# Designing a minibinder against acylphosphatase

The target is acylphosphatase from Bilateria.

Target sequence: MFLPLLLFLLSVVMTQQTLTSVDFEVFGNVQGVCFRMYTEEEGRSLGLSGWVKNTRQGSVIGQVQGPADRVSEMKYWLEHVGSPSSRIDRAVFSNQKDISKLELHGFSTRY

Starting binder: SEREKVRKEILEEIVEATRFELQDIKEITELYKKKLENSSSPEERKKLIKKFRDIVRRLSRAFRKYMRELKEELAAQ

Structure prediction before any mutation:
């Protein structure tokens, strides 16, 4: 029975989790369609920290941080899914980097 | 003055945040009005109303949190 080894391997996987930070800007019909609320909900459901805000230019911007695979899922959502009434023309991701600790806590809608 | 400039910027943020909130509420209201018009069963309508209410509650919570932060910032000027 290899239960101690399994527990050790599980702990190693949990401690080797790569954290990623990425900034985003989403263009299209993305304001006035609850995009920020659905972004917050999706980020929280993926266990991500971050924030999301409308710009005066008509785009939606923000930042997400968390496990790299979850951030990748969030990038897919921001680029291809969005809120039910949104039309996403383009998503731009920038300043993507590995981080040793989360710099943001929780996920918030900003105005 | 600098204080007046900062205070004006905060007030403009309050107005703009309110505009964004009203746009979201209008959109979700129109979306769910159409869903209810196309609904064929009482059970579906009940689910739609519950989901609409939940969405409005979440929008309101986020907005009130932000407005509280702006009011505190304004009072500090």
């Amino acid at each position: 029975m290899f239960l101690p080894l399994l527990l050790f391997l599980l702990s190693v996987v949990m401690t080797q989790q790569t954290l990623t930070s990425v900034d985003f800007e989403v263009f299209g019909n993305v304001q006035g369609v609850c995009f920020r609320m659905y972004t917050e909900e999706e980020g929280r459901s993926l266990g991500l920290s971050g924030w999301v805000k409308n710009t005066r230019q008509g785009s939606v911007i923000g930042q997400v941080q968390g496990p790299a695979d979850r951030v990748s899922e969030m990038k897919y959502w921001l680029e291809h899914v969005g809120s039910p009434s949104s039309r996403i023309d383009r998503a731009v991701f920038s300043n993507q980097k590995d981080i040793s600790k989360l710099e943001l806590h929780g996920f918030s809608t900003r105005y | 003055s600098e204080r007046e400039k900062v205070r004006k910027e905060i007030l403009e943020e309050i107005v703009e945040a309110t505009r964004f909130e009203l746009q979201d509420i209008k959109e979700i209201t129109e979306l769910y009005k159409k869903k209810l018009e196309n609904s064929s069963s009482p059970e579906e309508r009940k689910k739609l109303i519950k989901k609409f209410r939940d969405i409005v509650r979440r929008l309101s919570r986020a907005f009130r949190k932000y407005m509280r932060e702006l009011k505190e910032e304004l009072a500090a000027q």

Every structure and binding outcome here is a computed prediction, not a laboratory measurement.

## Round 1

Binder residues Phe63 and Tyr66 rest against target Tyr111, and Tyr66 hydrogen-bonds to its backbone. Is affinity expected to rise or fall with tyrosine in place of Phe63 and methionine in place of Tyr66?

Result: Likely to fall sharply. No reliable binding pose emerges, and the starting design remains the baseline. Disturbed aromatic packing may be responsible, but neither substitution is tested alone.

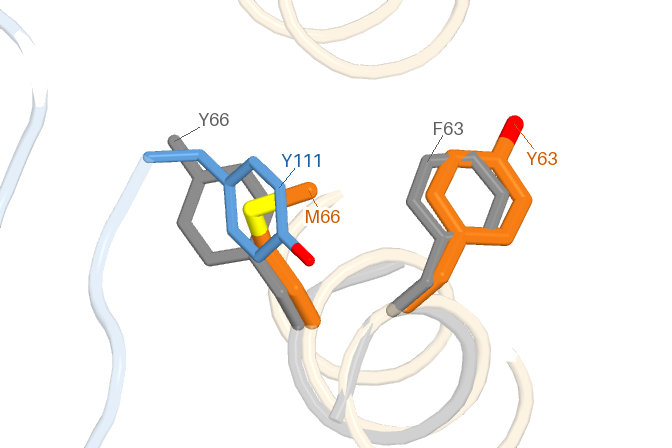
Tyr63 and Met66 (orange) are overlaid on the earlier pose, with the old side chains gray and target Tyr111 blue. Throughout, dashed lines are the polar contacts of just the one model drawn; the text counts only contacts that most of the models share.

## Round 2

Binder Glu27 touches target Gly32, Val33 and Ser85, hydrogen-bonding to the serine, while binder Ile55 meets target Met37. What would you expect from arginine in place of Glu27 and leucine in place of Ile55?

Result: Probably much weaker binding, so both are discarded. The binder cannot be placed with confidence. Charge reversal is a plausible cause, though leucine's different branching may contribute.

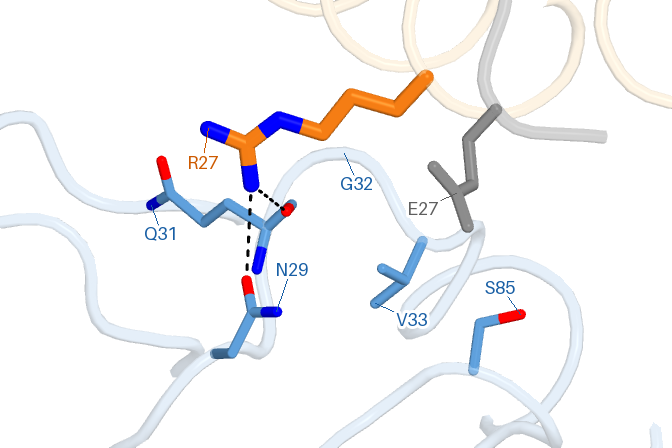
Arginine replaces Glu27 near target Gly32, Val33 and Ser85.

## Round 3

Binder Phe20 lies against target Asn54. Does aspartate in place of Phe20 damage the interface?

Result: Yes, binding likely suffers badly, and the baseline stands. No dependable pose is found. In this design, a small charged group apparently cannot make up for the ring's packing.

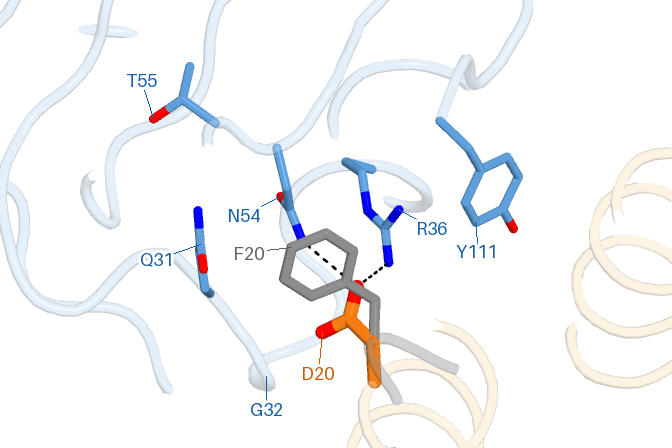
Aspartate replaces Phe20 near target Arg36, Asn54 and Tyr111.

## Round 4

Binder Ala17 touches target Tyr111. Binder Asp24 forms a salt bridge with target Arg36 and hydrogen-bonds to the target backbone at Val33 and Cys34. Is it worth putting glutamate in place of Ala17 and phenylalanine in place of Asp24?

Result: Probably not; binding is predicted to fall steeply, and neither is kept. The pose becomes uncertain. Phenylalanine cannot reproduce aspartate's polar bonds, and glutamate may crowd the target tyrosine.

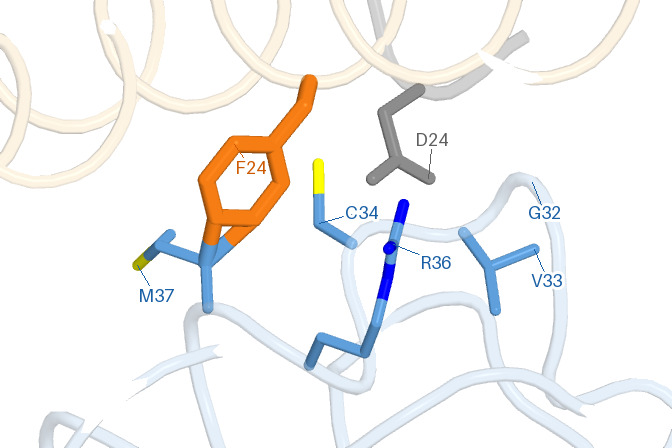
Phenylalanine replaces Asp24 near target Val33, Cys34 and Arg36.

## Round 5

Binder Glu16 forms a salt bridge with target Arg56, and binder Glu21 hydrogen-bonds to target Tyr111. Would tryptophan in place of Glu16 and phenylalanine in place of Glu21 strengthen the grip?

Result: Yes, predicted binding strengthens, and this becomes the baseline. The new rings lie against the same respective partners, and the pose shifts. Binder Glu12 and Glu13 now form salt bridges with target Arg56, and binder Phe20 reaches target Thr55. The binder gives up Ala17's tyrosine contact and Asp24's bonds to the target backbone. Aromatic packing and the new charge pairs may outweigh those losses, though neither substitution can be credited alone.

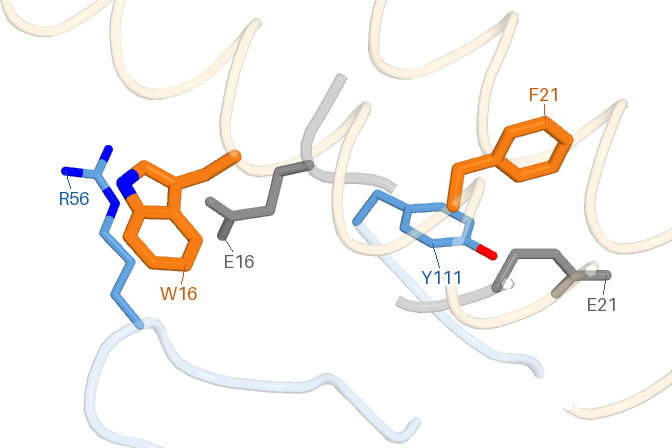
Tryptophan replaces Glu16 and phenylalanine replaces Glu21 beside target Arg56 and Tyr111.

## Round 6

Binder Trp16 leans on target Arg56, and binder Phe21 on target Tyr111. Is the binder predicted to gain or lose affinity with glutamate in place of Trp16 and tyrosine in place of Phe21?

Result: Likely to lose a great deal, so the baseline stays. Both new residues keep those partners, but binder Glu12 loses its salt bridge. Removing tryptophan's broad surface may be costly, as may adding tyrosine's hydroxyl.

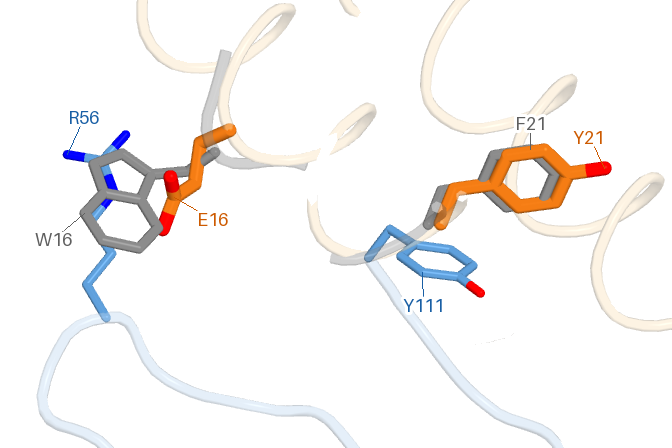
Glutamate replaces Trp16 and tyrosine replaces Phe21 beside target Arg56 and Tyr111.

## Round 7

In the baseline, binder Tyr66 rests on target Tyr111. What, if anything, would lysine in place of Tyr66 do to binding?

Result: Probably strengthen it, and lysine is carried forward. It keeps the packing and hydrogen-bonds to the backbone of target Tyr111, despite sitting near the target's positive Lys53. Since Tyr111 ends the chain, its terminal carboxylate may attract the new amine.

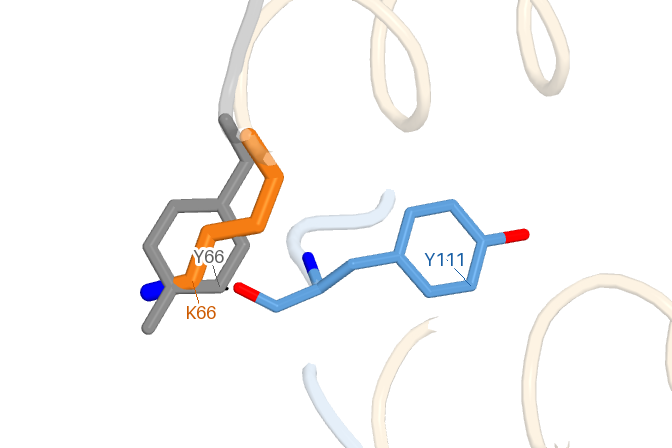
Lysine replaces Tyr66 beside target Tyr111.

## Round 8

Binder Phe20 now touches target Asn54, Thr55 and Tyr111. Can you tell whether aspartate in place of Phe20 harms this interface?

Result: It likely benefits binding, and joins the baseline. Asp20 forms a salt bridge with target Arg36 and a hydrogen bond with target Asn54. Binder Trp16 gains contact with target Asn54 and Thr55, and binder Asp24 settles against target Arg36.

The same substitution fares badly in round 3. The intervening changes plausibly supply enough packing, and a suitable pose, for aspartate to reach its polar partners.

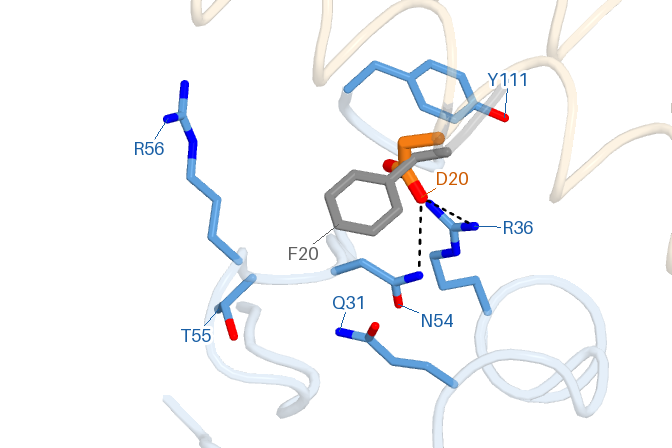
Aspartate replaces Phe20 among target Arg36, Asn54, Thr55 and Tyr111.

## Round 9

Binder Leu59 contacts target Thr109. Is methionine in place of Leu59 worthwhile?

Result: Not for binding; little change is expected, and leucine stays. Methionine reaches target Met37, Glu40 and Tyr111 as well as Thr109. The contacts do not explain why this wider reach brings no gain.

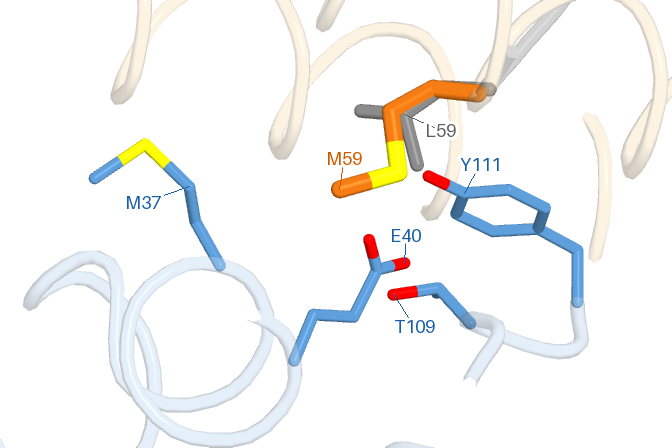
Methionine replaces Leu59 among target Met37, Glu40, Thr109 and Tyr111.

## Round 10

Binder Trp16 spans target Asn54, Thr55 and Arg56. Would isoleucine in place of Trp16 tighten the binder's hold?

Result: No, the modelled hold weakens, so tryptophan remains. Isoleucine touches only target Arg56. The binder also loses Glu13's salt bridge, Asp20's hydrogen bond and Leu31's contact with target Met37. A smaller, branched side chain seems unable to cover this stretch and steady its neighbours.

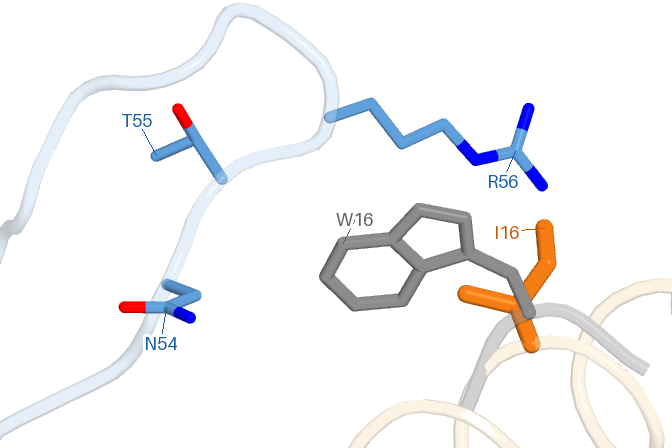
Isoleucine replaces Trp16 beside target Asn54, Thr55 and Arg56.

## Round 11

Binder Asp20 bonds with target Arg36 and Asn54, while binder Phe21 meets target Tyr111. Which way is affinity expected to move with glutamine in place of both Asp20 and Phe21?

Result: Likely far downward, and the pair is dropped. Both glutamines touch target Tyr111, and Gln20 preserves the hydrogen bond but not the salt bridge. Packing by binder Asp24 on target Arg36 and binder Leu31 on target Met37 also disappears. The missing charge is a reasonable suspect.

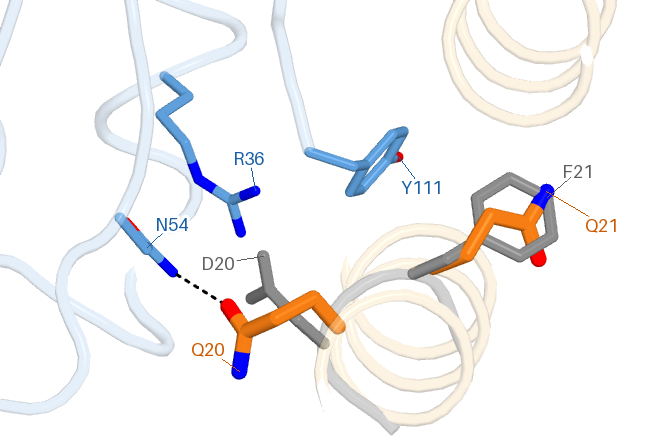
Glutamines replace Asp20 and Phe21 near target Arg36, Asn54 and Tyr111.

## Round 12

Binder Phe21 sits against target Tyr111. What would you expect from glutamine in place of Phe21 alone?

Result: Probably no real change in binding, and the baseline keeps phenylalanine. Glutamine maintains the contact, so a ring appears unnecessary here. This points to position 20 as the main source of the loss in round 11.

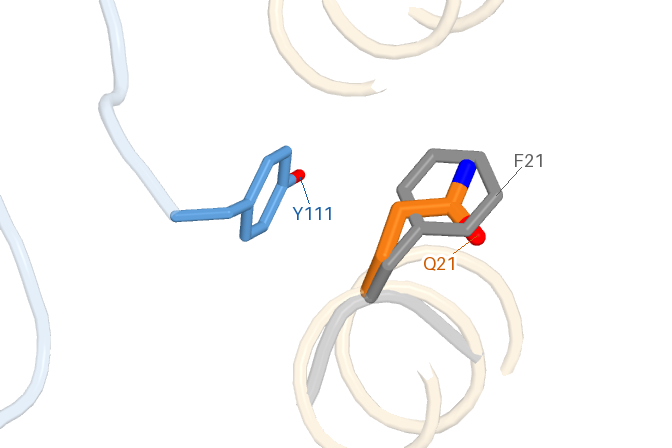
Glutamine replaces Phe21 beside target Tyr111.

## Round 13

Binder Asp20 engages target Arg36 and Asn54. Does tyrosine in place of Asp20 hurt the interface?

Result: Yes, binding likely suffers greatly, so aspartate stays. Tyrosine touches target Asn54 and Tyr111 and hydrogen-bonds to the backbone of target Thr55. Binder Trp16 loses target Asn54 and Thr55, while binder Glu12 takes over Glu13's salt bridge. The bulky, neutral ring may displace the tryptophan while forfeiting aspartate's charge pair.

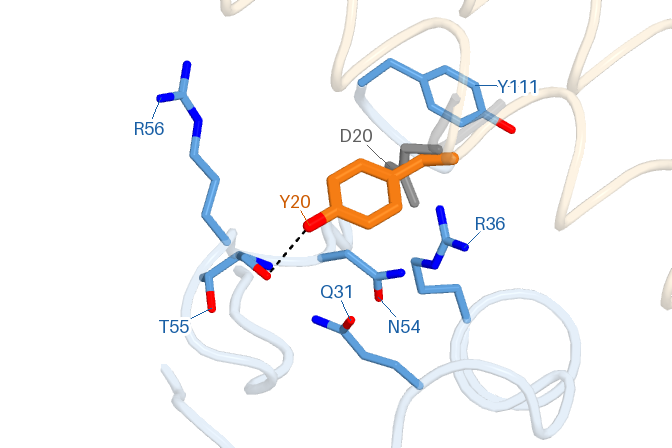
Tyrosine replaces Asp20 among target Arg36, Asn54, Thr55 and Tyr111.

## Round 14

With binder Asp20 bonded to target Arg36 and Asn54, is serine in place of Asp20 worth having?

Result: Probably not; a large drop in binding is predicted, and the baseline holds. Serine makes neither bond and merely touches target Tyr111. Binder Asp24 stops resting against target Arg36, and binder Glu27 loses a hydrogen bond to the backbone of target Cys34. Being small and polar appears insufficient.

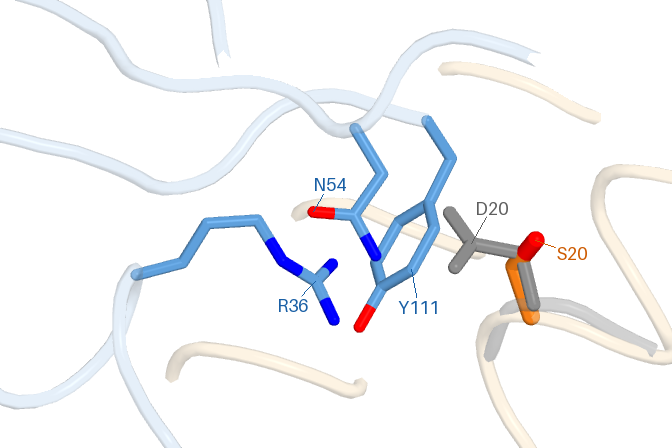
Serine replaces Asp20 near target Arg36, Asn54 and Tyr111.

## Round 15

Binder Asp20 pairs with target Arg36 and Asn54, and binder Leu59 touches target Thr109. Would lysine in place of Asp20 and phenylalanine in place of Leu59 improve the grip?

Result: No, the predicted grip is far weaker, and both are rejected. No trustworthy pose remains. Repulsion between lysine and target Arg36 would fit, although the larger residue at position 59 could also interfere.

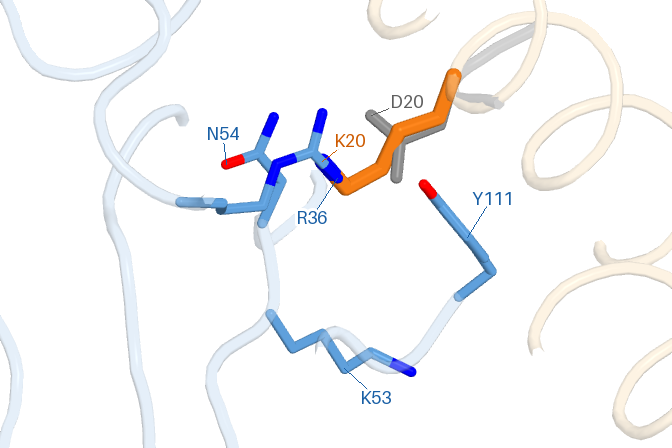
Lysine in place of Asp20 is overlaid on the earlier pose near target Arg36, Lys53, Asn54 and Tyr111.

## Round 16

Binder Glu12 only grazes target Arg56. Does the predicted affinity rise or fall with aspartate in place of Glu12?

Result: Likely neither, so glutamate stays. Aspartate makes similarly marginal contact, which may be why shortening the side chain matters little.

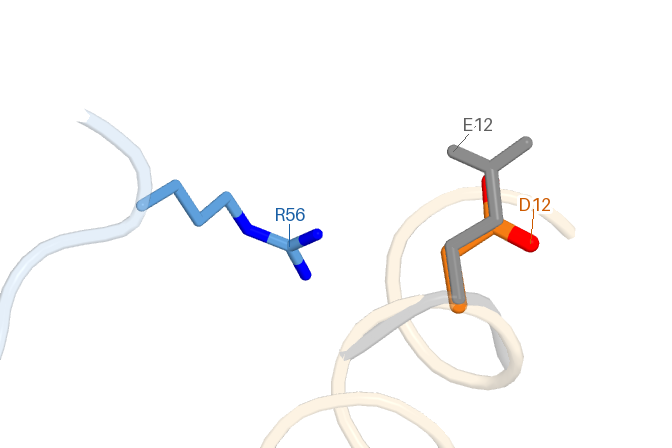
Aspartate replaces Glu12 near target Arg56.

## What this target wants from a binder

The best design carries Trp16, Asp20, Phe21 and Lys66. It is predicted to bind far better than the start, with a confidently modelled interface.

Final binder: SEREKVRKEILEEIVWATRDFLQDIKEITELYKKKLENSSSPEERKKLIKKFRDIVRRLSRAFRKKMRELKEELAAQ

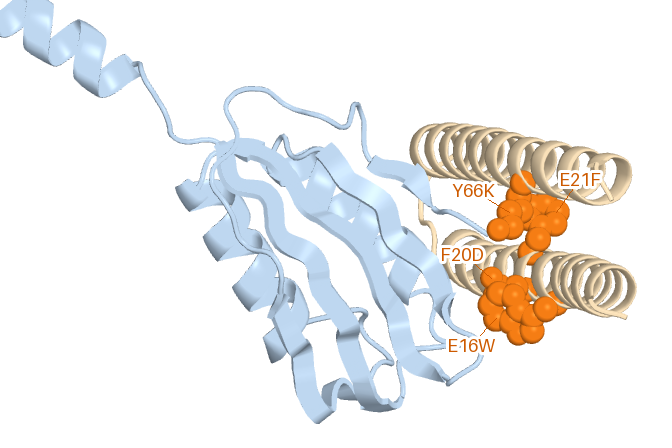
The final complex shows the target in pale blue and the binder in pale orange, with substituted side chains as orange spheres.

On the binder's first helix, the predictions favor a broad aromatic at position 16, covering target Asn54 through Arg56, and aspartate at 20, engaging target Arg36 and Asn54. That aspartate helps only in the later design, after positions 16, 21 and 66 have changed. Position 21 accepts phenylalanine or glutamine. On the second helix, lysine is preferred to tyrosine at 66, beside target Tyr111, and either leucine or methionine suits 59.

The final model also uses binder acids Glu13, Asp24 and Glu27 to engage target Arg56, Arg36 and the backbone of Gly32 and Cys34, respectively. Binder Ala17, Ala62 and Phe63 surround target Tyr111, while binder Ile28, Leu31 and Ile55 cover target Met37. None of these is tested individually.

The predictions argue against shrinking binder Trp16 or removing Asp20's negative charge once its salt bridge is established. Less certainly, the paired substitutions caution against disturbing binder Asp24, Glu27 or Phe63.